Q: The target is a bacterial HEPN domain-containing protein, with this sequence: MTPEATGYLDKARRCLAFARTNLDVGLGNDAGRNAYLAAFHAAQALIFERTGRVAKSHHGVHAEFNRLAQDEARLDTGCRRFLAQSYNLKAVADYEIGADSEIPLDRAAMAVTGAGRFVERLAEALGINPA

The starting minibinder is: MFEELKEIALSFLLKGKDDVSSFDKDGFFFEVFLDAEERVLSAFIFDIESDEFLASLNYSYEKNPTREEAEKIYEKMEKDVKKVIKKWKSQ

Here is the predicted structure of the unmutated complex.
Amino acid sequence: MTPEATGYLDKARRCLAFARTNLDVGLGNDAGRNAYLAAFHAAQALIFERTGRVAKSHHGVHAEFNRLAQDEARLDTGCRRFLAQSYNLKAVADYEIGADSEIPLDRAAMAVTGAGRFVERLAEALGINPA
Amino acid sequence: MFEELKEIALSFLLKGKDDVSSFDKDGFFFEVFLDAEERVLSAFIFDIESDEFLASLNYSYEKNPTREEAEKIYEKMEKDVKKVIKKWKSQ
Repeated sequence: MTPEATGYLDKARRCLAFARTNLDVGLGNDAGRNAYLAAFHAAQALIFERTGRVAKSHHGVHAEFNRLAQDEARLDTGCRRFLAQSYNLKAVADYEIGADSEIPLDRAAMAVTGAGRFVERLAEALGINPA
Repeated sequence: MFEELKEIALSFLLKGKDDVSSFDKDGFFFEVFLDAEERVLSAFIFDIESDEFLASLNYSYEKNPTREEAEKIYEKMEKDVKKVIKKWKSQ
């Protein structure tokens, strides 16, 4: 795994740690945002390792991840969909936080659990050297 | 236009399995995905130039919908997409 891809995975793991702390102290929006960012940076790691390039925009990372993940035997369809699904929570936290919008803690907990699984699956796909 | 969006939306609803697909059209990025467990079809719309997130559109469906039922869900999605794009362009 390249140093750049390792760097993106390290960012993903930091975001995951922040998300878990946010959840522990009852900060649902922050937990959801950081769960998404963990998935986002893990997706960047895959993109860089497979292509030598990386998108920085949300739509660009989603487009490249969706294209590449179709061919990743270690990523089931639920995992492939997770990046899009987790963005929905970031959208609530950032864009739909008008009056009274708050991510329920049970939804945030599911997102953090899913992000942990997503990061581990991508780390496994990237950490196991294909022969 | 809406030909790609319709094709993806109907395919996902009729297959009824977790999936994701995306495409660019007319300066917008569309990301369509299905949560088979919760039975929700979703679509995201981004403006490509600005990377602005314009909308999250979500539609519940009954398990194993008929073609007619799936088309009704898509028609609602198409109307909502038109409203989102119209609002965006009017700004």

A: All structures and binding effects discussed here are computed predictions, not experimental findings.

Q: Where does the binder's p.Val20Arg variant stand relative to the starting design in binding the target?

A: Far behind in the prediction, so the starting design is the running best. Val20, on the binder's first strand, rests against target Asn66, Arg80 and Arg81. The variant has no reliable bound pose, perhaps because a long, positive side chain is repelled by those arginines.

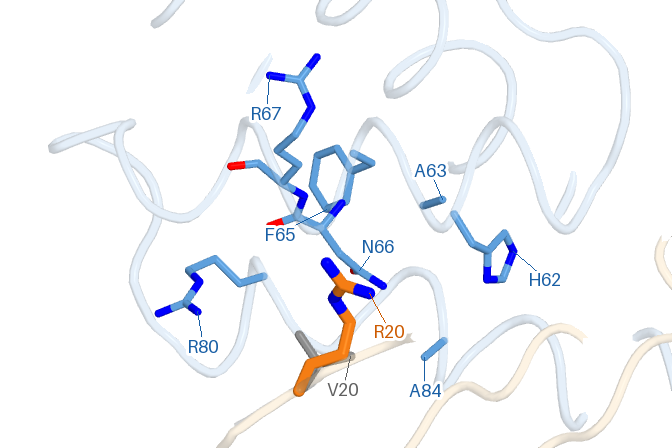
The p.Val20Arg variant is laid onto the earlier pose, with the old side chain gray, the new one orange and target residues, including Asn66, Arg67 and Arg80, blue. Throughout, dashed lines are the polar contacts of just the one model drawn; a bond that most other predictions lack is treated as absent in the text.

Q: Tell me whether the p.Ser22His variant gains or loses affinity.

A: It loses a great deal of predicted affinity and is dropped. Ser22, also on the first strand, hydrogen-bonds to target Asn66. With histidine the binder cannot be placed with confidence; the ring may be too bulky for a spot that suits a small hydroxyl.

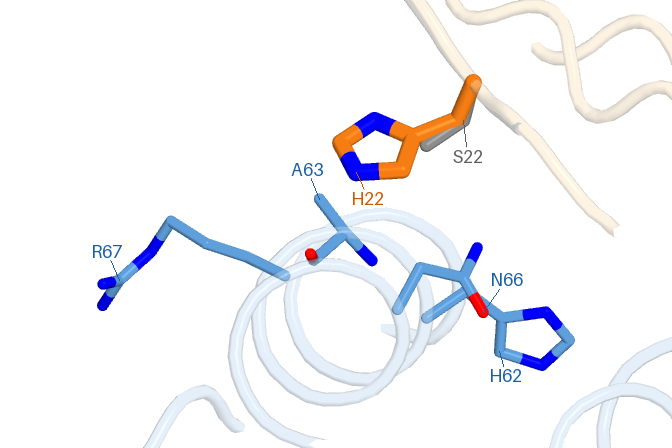
The p.Ser22His variant is overlaid on the earlier pose near target His62, Ala63 and Asn66.

Q: How does p.Asp18Ser look for binding?

A: Poor; modelled binding deteriorates, and Asp18 stays. This binder loop residue touches target Thr77 and forms a salt bridge with Arg81. Neutral serine cannot supply that charge pairing, a likely cost, although the variant's pose is uncertain.

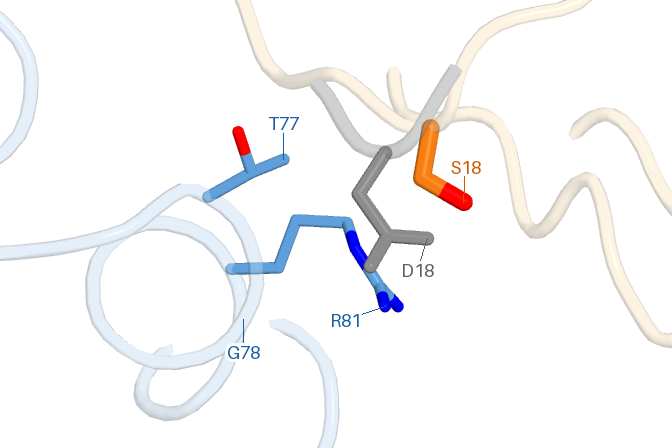
The p.Asp18Ser site is shown with target Thr77, Gly78 and Arg81.

Q: What does p.Val20Asn do to affinity?

A: It lowers predicted affinity sharply and is discarded. No dependable pose emerges. Asparagine is close to valine in size but polar, which suggests that nonpolar contact with target Arg80 and Arg81 matters in the starting arrangement.

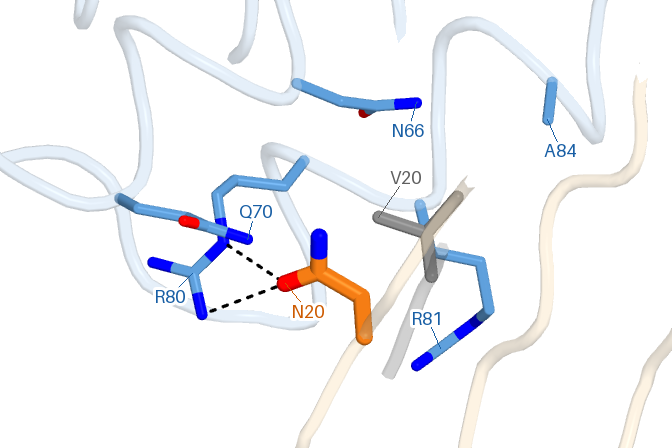
The p.Val20Asn site appears beside target Asn66, Arg80 and Arg81.

Q: With p.Phe33Lys, is binding tightened or loosened?

A: Greatly loosened, by the look of the prediction, so Phe33 remains. From the binder's second strand, its ring lies against target Arg81, Ala84 and Gln85. Lysine leaves the placement unresolved, plausibly because it removes a broad nonpolar surface and brings positive charge toward Arg81.

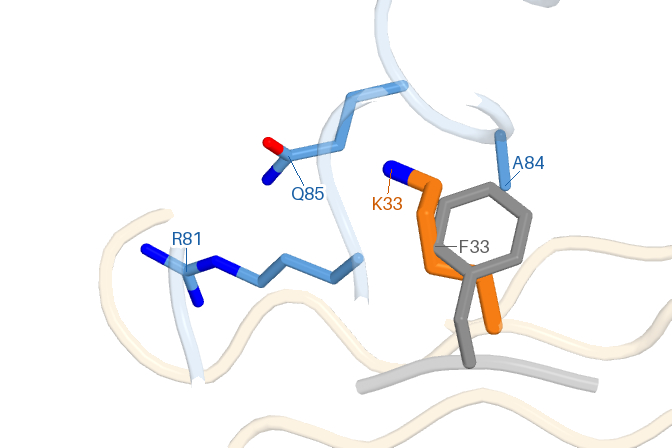
Target Arg81, Ala84 and Gln85 are drawn around p.Phe33Lys.

Q: Is p.Asp51Pro harmful or helpful?

A: Very harmful to computed binding, and it is not kept. Asp51, on the binder's fourth strand, nestles against target Ser57, His58 and His59, hydrogen-bonding to the backbone of both histidines and to the His59 side chain. The variant has no trustworthy pose. Proline's side chain cannot make those bonds, and it may distort the strand too.

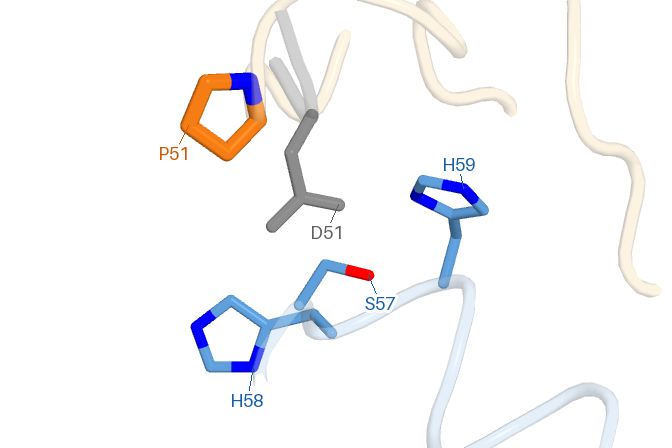
The p.Asp51Pro variant is laid onto the earlier pose beside target Ser57, His58 and His59.

Q: Where does p.Glu31Asp stand relative to the running best?

A: Behind it in predicted binding, so Glu31 stays. This second-strand residue hydrogen-bonds to target His62 and Asn66 and touches Ala84. Aspartate keeps the charge but is a carbon shorter. Its contacts are uncertain, but the loss suggests that reach matters.

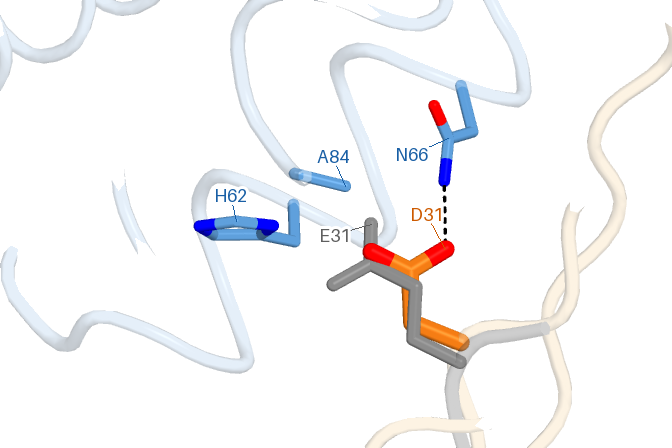
The p.Glu31Asp site is shown with target His62, Asn66 and Ala84.

Q: Tell me whether p.Val20His gains or loses affinity.

A: Neither; predicted affinity is about the same, and the running best keeps valine. However, the binder adopts a different pose, with His20 against target Tyr87 instead of Asn66, Arg80 and Arg81. The tie therefore does not show that histidine fits where valine sits.

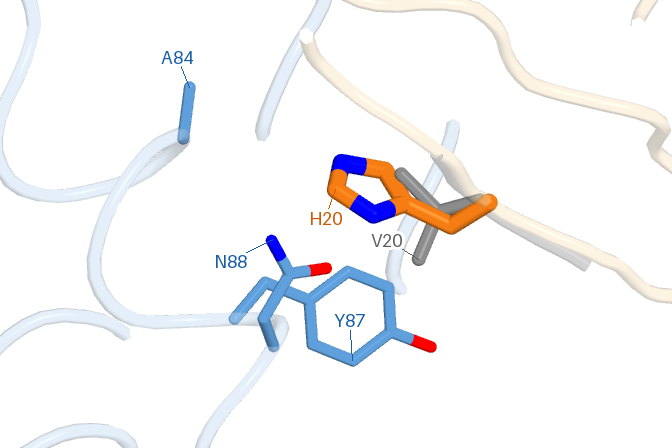
For p.Val20His, the old binder is laid onto the new pose near target Ala84, Tyr87 and Asn88.

Q: How does p.Asn58Tyr look for binding?

A: Poor; binding is expected to weaken, and the mutation is set aside. Binder Asn58, on the fourth strand, only grazes target Asn88, and the tyrosine variant cannot be positioned reliably. So faint a contact does not explain the loss.

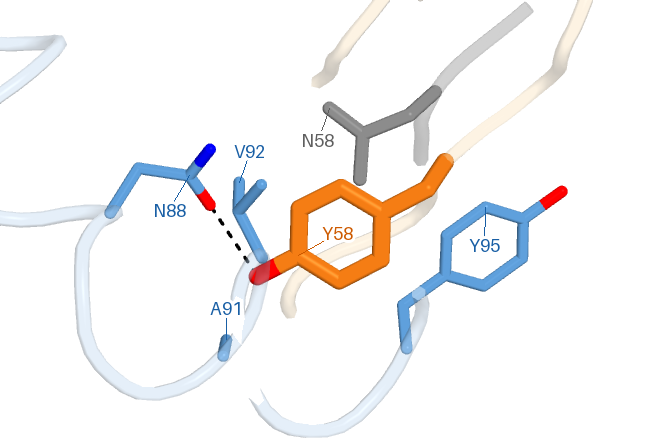
The p.Asn58Tyr site appears with target Asn88, Ala91, Val92 and Tyr95.

Q: What does p.Ser56His do to affinity?

A: It lowers computed affinity steeply, so Ser56 is retained. This fourth-strand serine hydrogen-bonds to target Asn88. Histidine yields no convincing complex, possibly because its larger ring crowds the target helix.

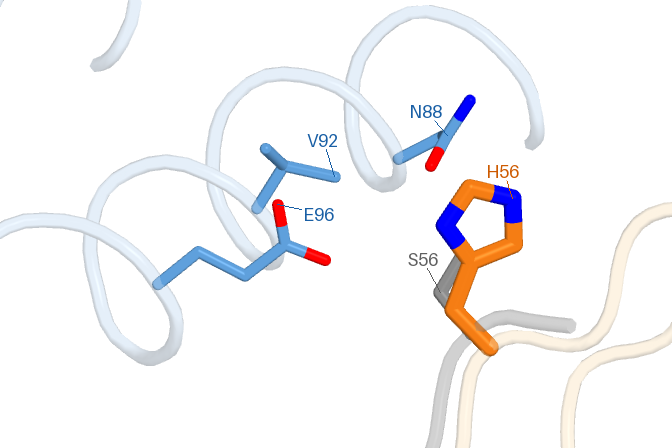
Target Asn88, Val92 and Glu96 are drawn near p.Ser56His.

Q: With p.Glu31Ala, is binding tightened or loosened?

A: Much loosened in the model, and the running best stands. The pose is doubtful, but alanine's methyl group cannot hydrogen-bond to target His62 or Asn66. Together with the milder loss for aspartate, this suggests that both the carboxylate and its reach count.

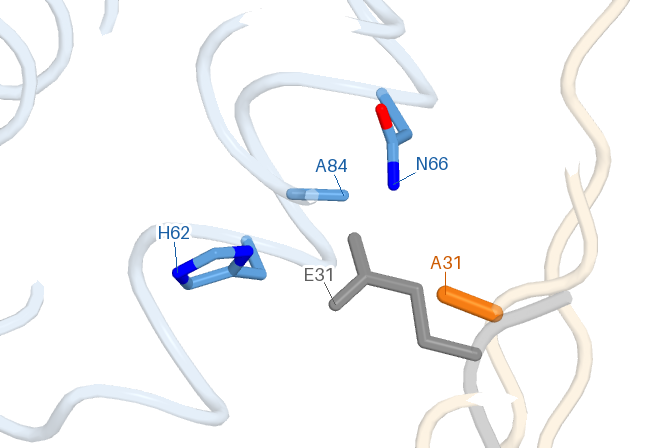
The p.Glu31Ala site is shown beside target His62, Asn66 and Ala84.

Q: Is p.Asp35Arg harmful or helpful?

A: Neither, apparently: predicted binding holds roughly steady, and Asp35 stays. On the binder's second strand, it forms a salt bridge with target Arg81 and a hydrogen bond with Gln85, whereas arginine merely brushes Arg81 and Asn88. The contacts do not explain why losing these bonds costs so little.

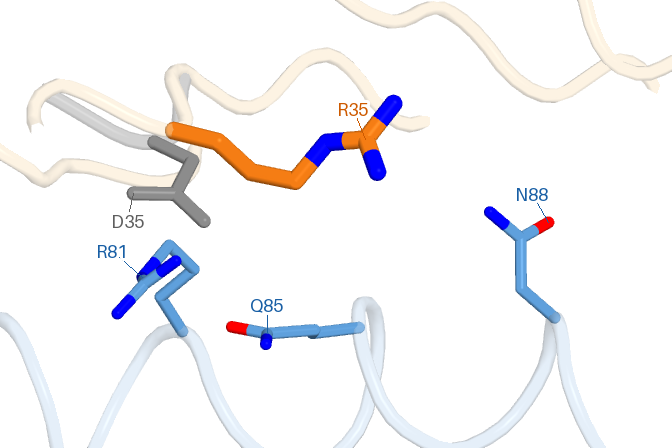
The p.Asp35Arg site appears with target Arg81, Gln85 and Asn88.

Q: Where does p.Phe53Asn stand relative to the running best?

A: Ahead in predicted binding, and it becomes the running best. Phe53, on the fourth strand, leans on target Tyr87, Ala91 and Tyr95; asparagine keeps only Tyr87. Contacts around target Asn88 also shift: binder Phe33 now touches it, and binder Asn58 takes over from Ser56 in hydrogen-bonding to it. The smaller residue may let the sheet settle more favorably against this helix.

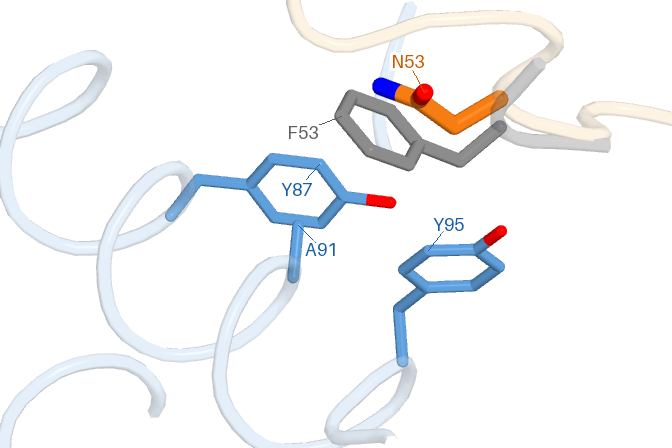
Target Tyr87, Ala91 and Tyr95 are drawn around p.Phe53Asn.

Q: Tell me whether adding p.Ser22Asn gains or loses affinity.

A: Modelled affinity falls heavily, so the running best carries p.Phe53Asn alone. Asn22 trades serine's hydrogen bond to target Asn66 for simple contact, and bonds instead to the backbone of target His62. Binder Phe33 also loses its packing against target Asn88, and binder Asn58 its hydrogen bond there. As with histidine, extra bulk may disturb how the sheet sits.

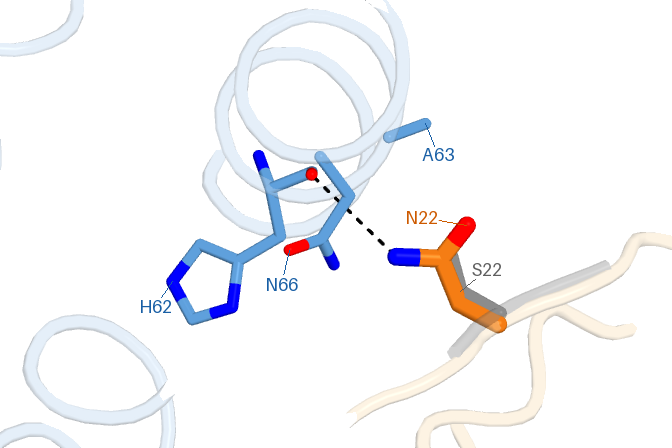
The p.Ser22Asn site is shown with target His62, Ala63 and Asn66.

Q: How does p.Phe44Leu look for binding?

A: Very promising: predicted binding improves greatly, and the mutation joins p.Phe53Asn in the running best. Phe44, on the third strand, contacts target Ala84, Tyr87 and Asn88. Leucine gives up Ala84 but keeps the others, while binder Ser56 regains its hydrogen bond to Asn88. A smaller hydrophobic side chain may preserve the useful packing while letting the neighboring strand fit better.

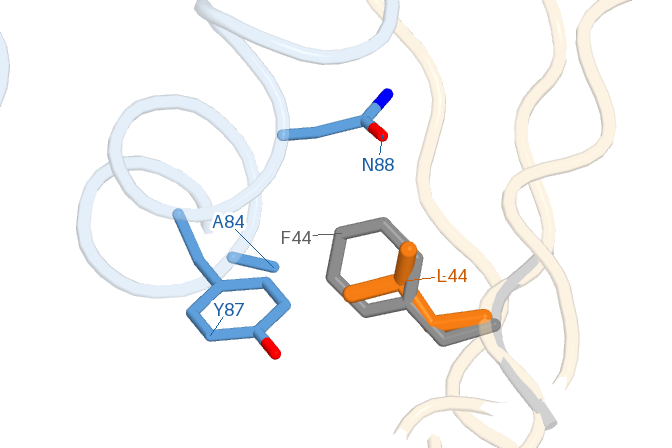
The p.Phe44Leu site appears beside target Ala84, Tyr87 and Asn88.

Q: What does p.Asn53Gln do to affinity?

A: It lowers predicted affinity, so Asn53 stays. Glutamine scarcely meets target Tyr87, against which asparagine rests, and binder Phe46 loses contact with target His58. The amide is the same but the chain is longer, again suggesting that a compact residue suits this position.

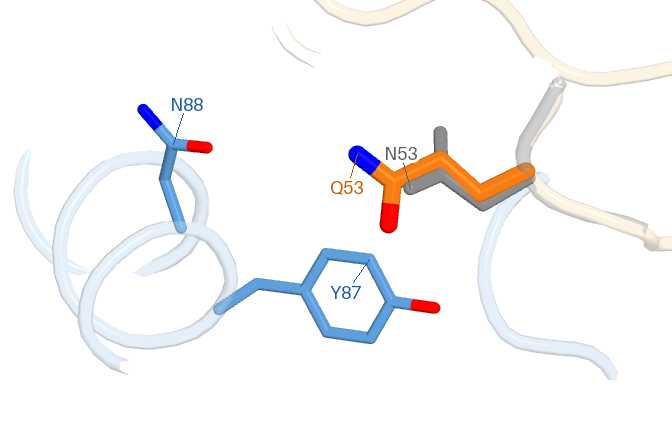
Target Tyr87 and Asn88 are drawn near p.Asn53Gln.

Q: Which design is best overall?

A: The one carrying p.Phe44Leu and p.Phe53Asn. It is predicted to bind far better than the start, with a confidently modelled interface. Its sequence is: MFEELKEIALSFLLKGKDDVSSFDKDGFFFEVFLDAEERVLSALIFDIESDENLASLNYSYEKNPTREEAEKIYEKMEKDVKKVIKKWKSQ

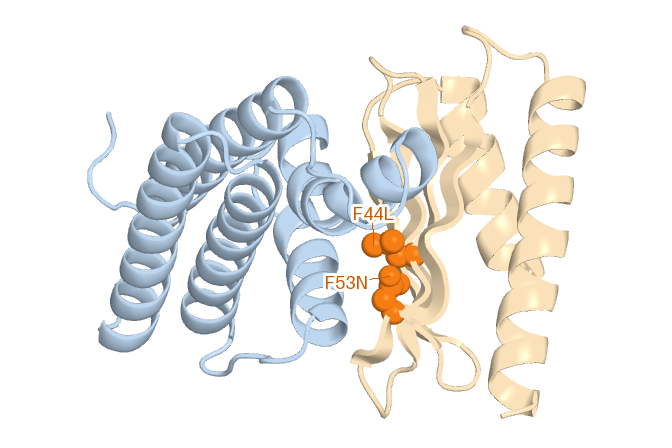
The whole final complex shows the target in pale blue and the binder in pale orange, with the p.Phe44Leu and p.Phe53Asn side chains as orange spheres.

Q: What does this target want from a binder?

A: The predictions favor a sheet lying across the target's helices, held by well-placed acidic groups: binder Asp51 at target His58 and His59, binder Glu31 reaching target His62 and Asn66, and binder Asp18 paired with target Arg81. The salt bridge from binder Asp35 appears more dispensable.

They also favor nonpolar Val20 and Phe33 on the binder, around target Arg81. Binder Phe29, Phe46 and Ile48 add packing around target His59, though no variant tests them. Near target Tyr87, compact Leu44 and Asn53 are preferred to the binder's original phenylalanines, despite touching less of the target themselves. Small serines at binder positions 22 and 56 suit hydrogen bonding to target Asn66 and Asn88, respectively.

On the binder, the predictions argue against enlarging those serines, putting tyrosine at 58, lengthening Asn53, shortening Glu31, removing the acids at 18 or 51, placing asparagine at 20, or introducing positive charge at 20 or 33.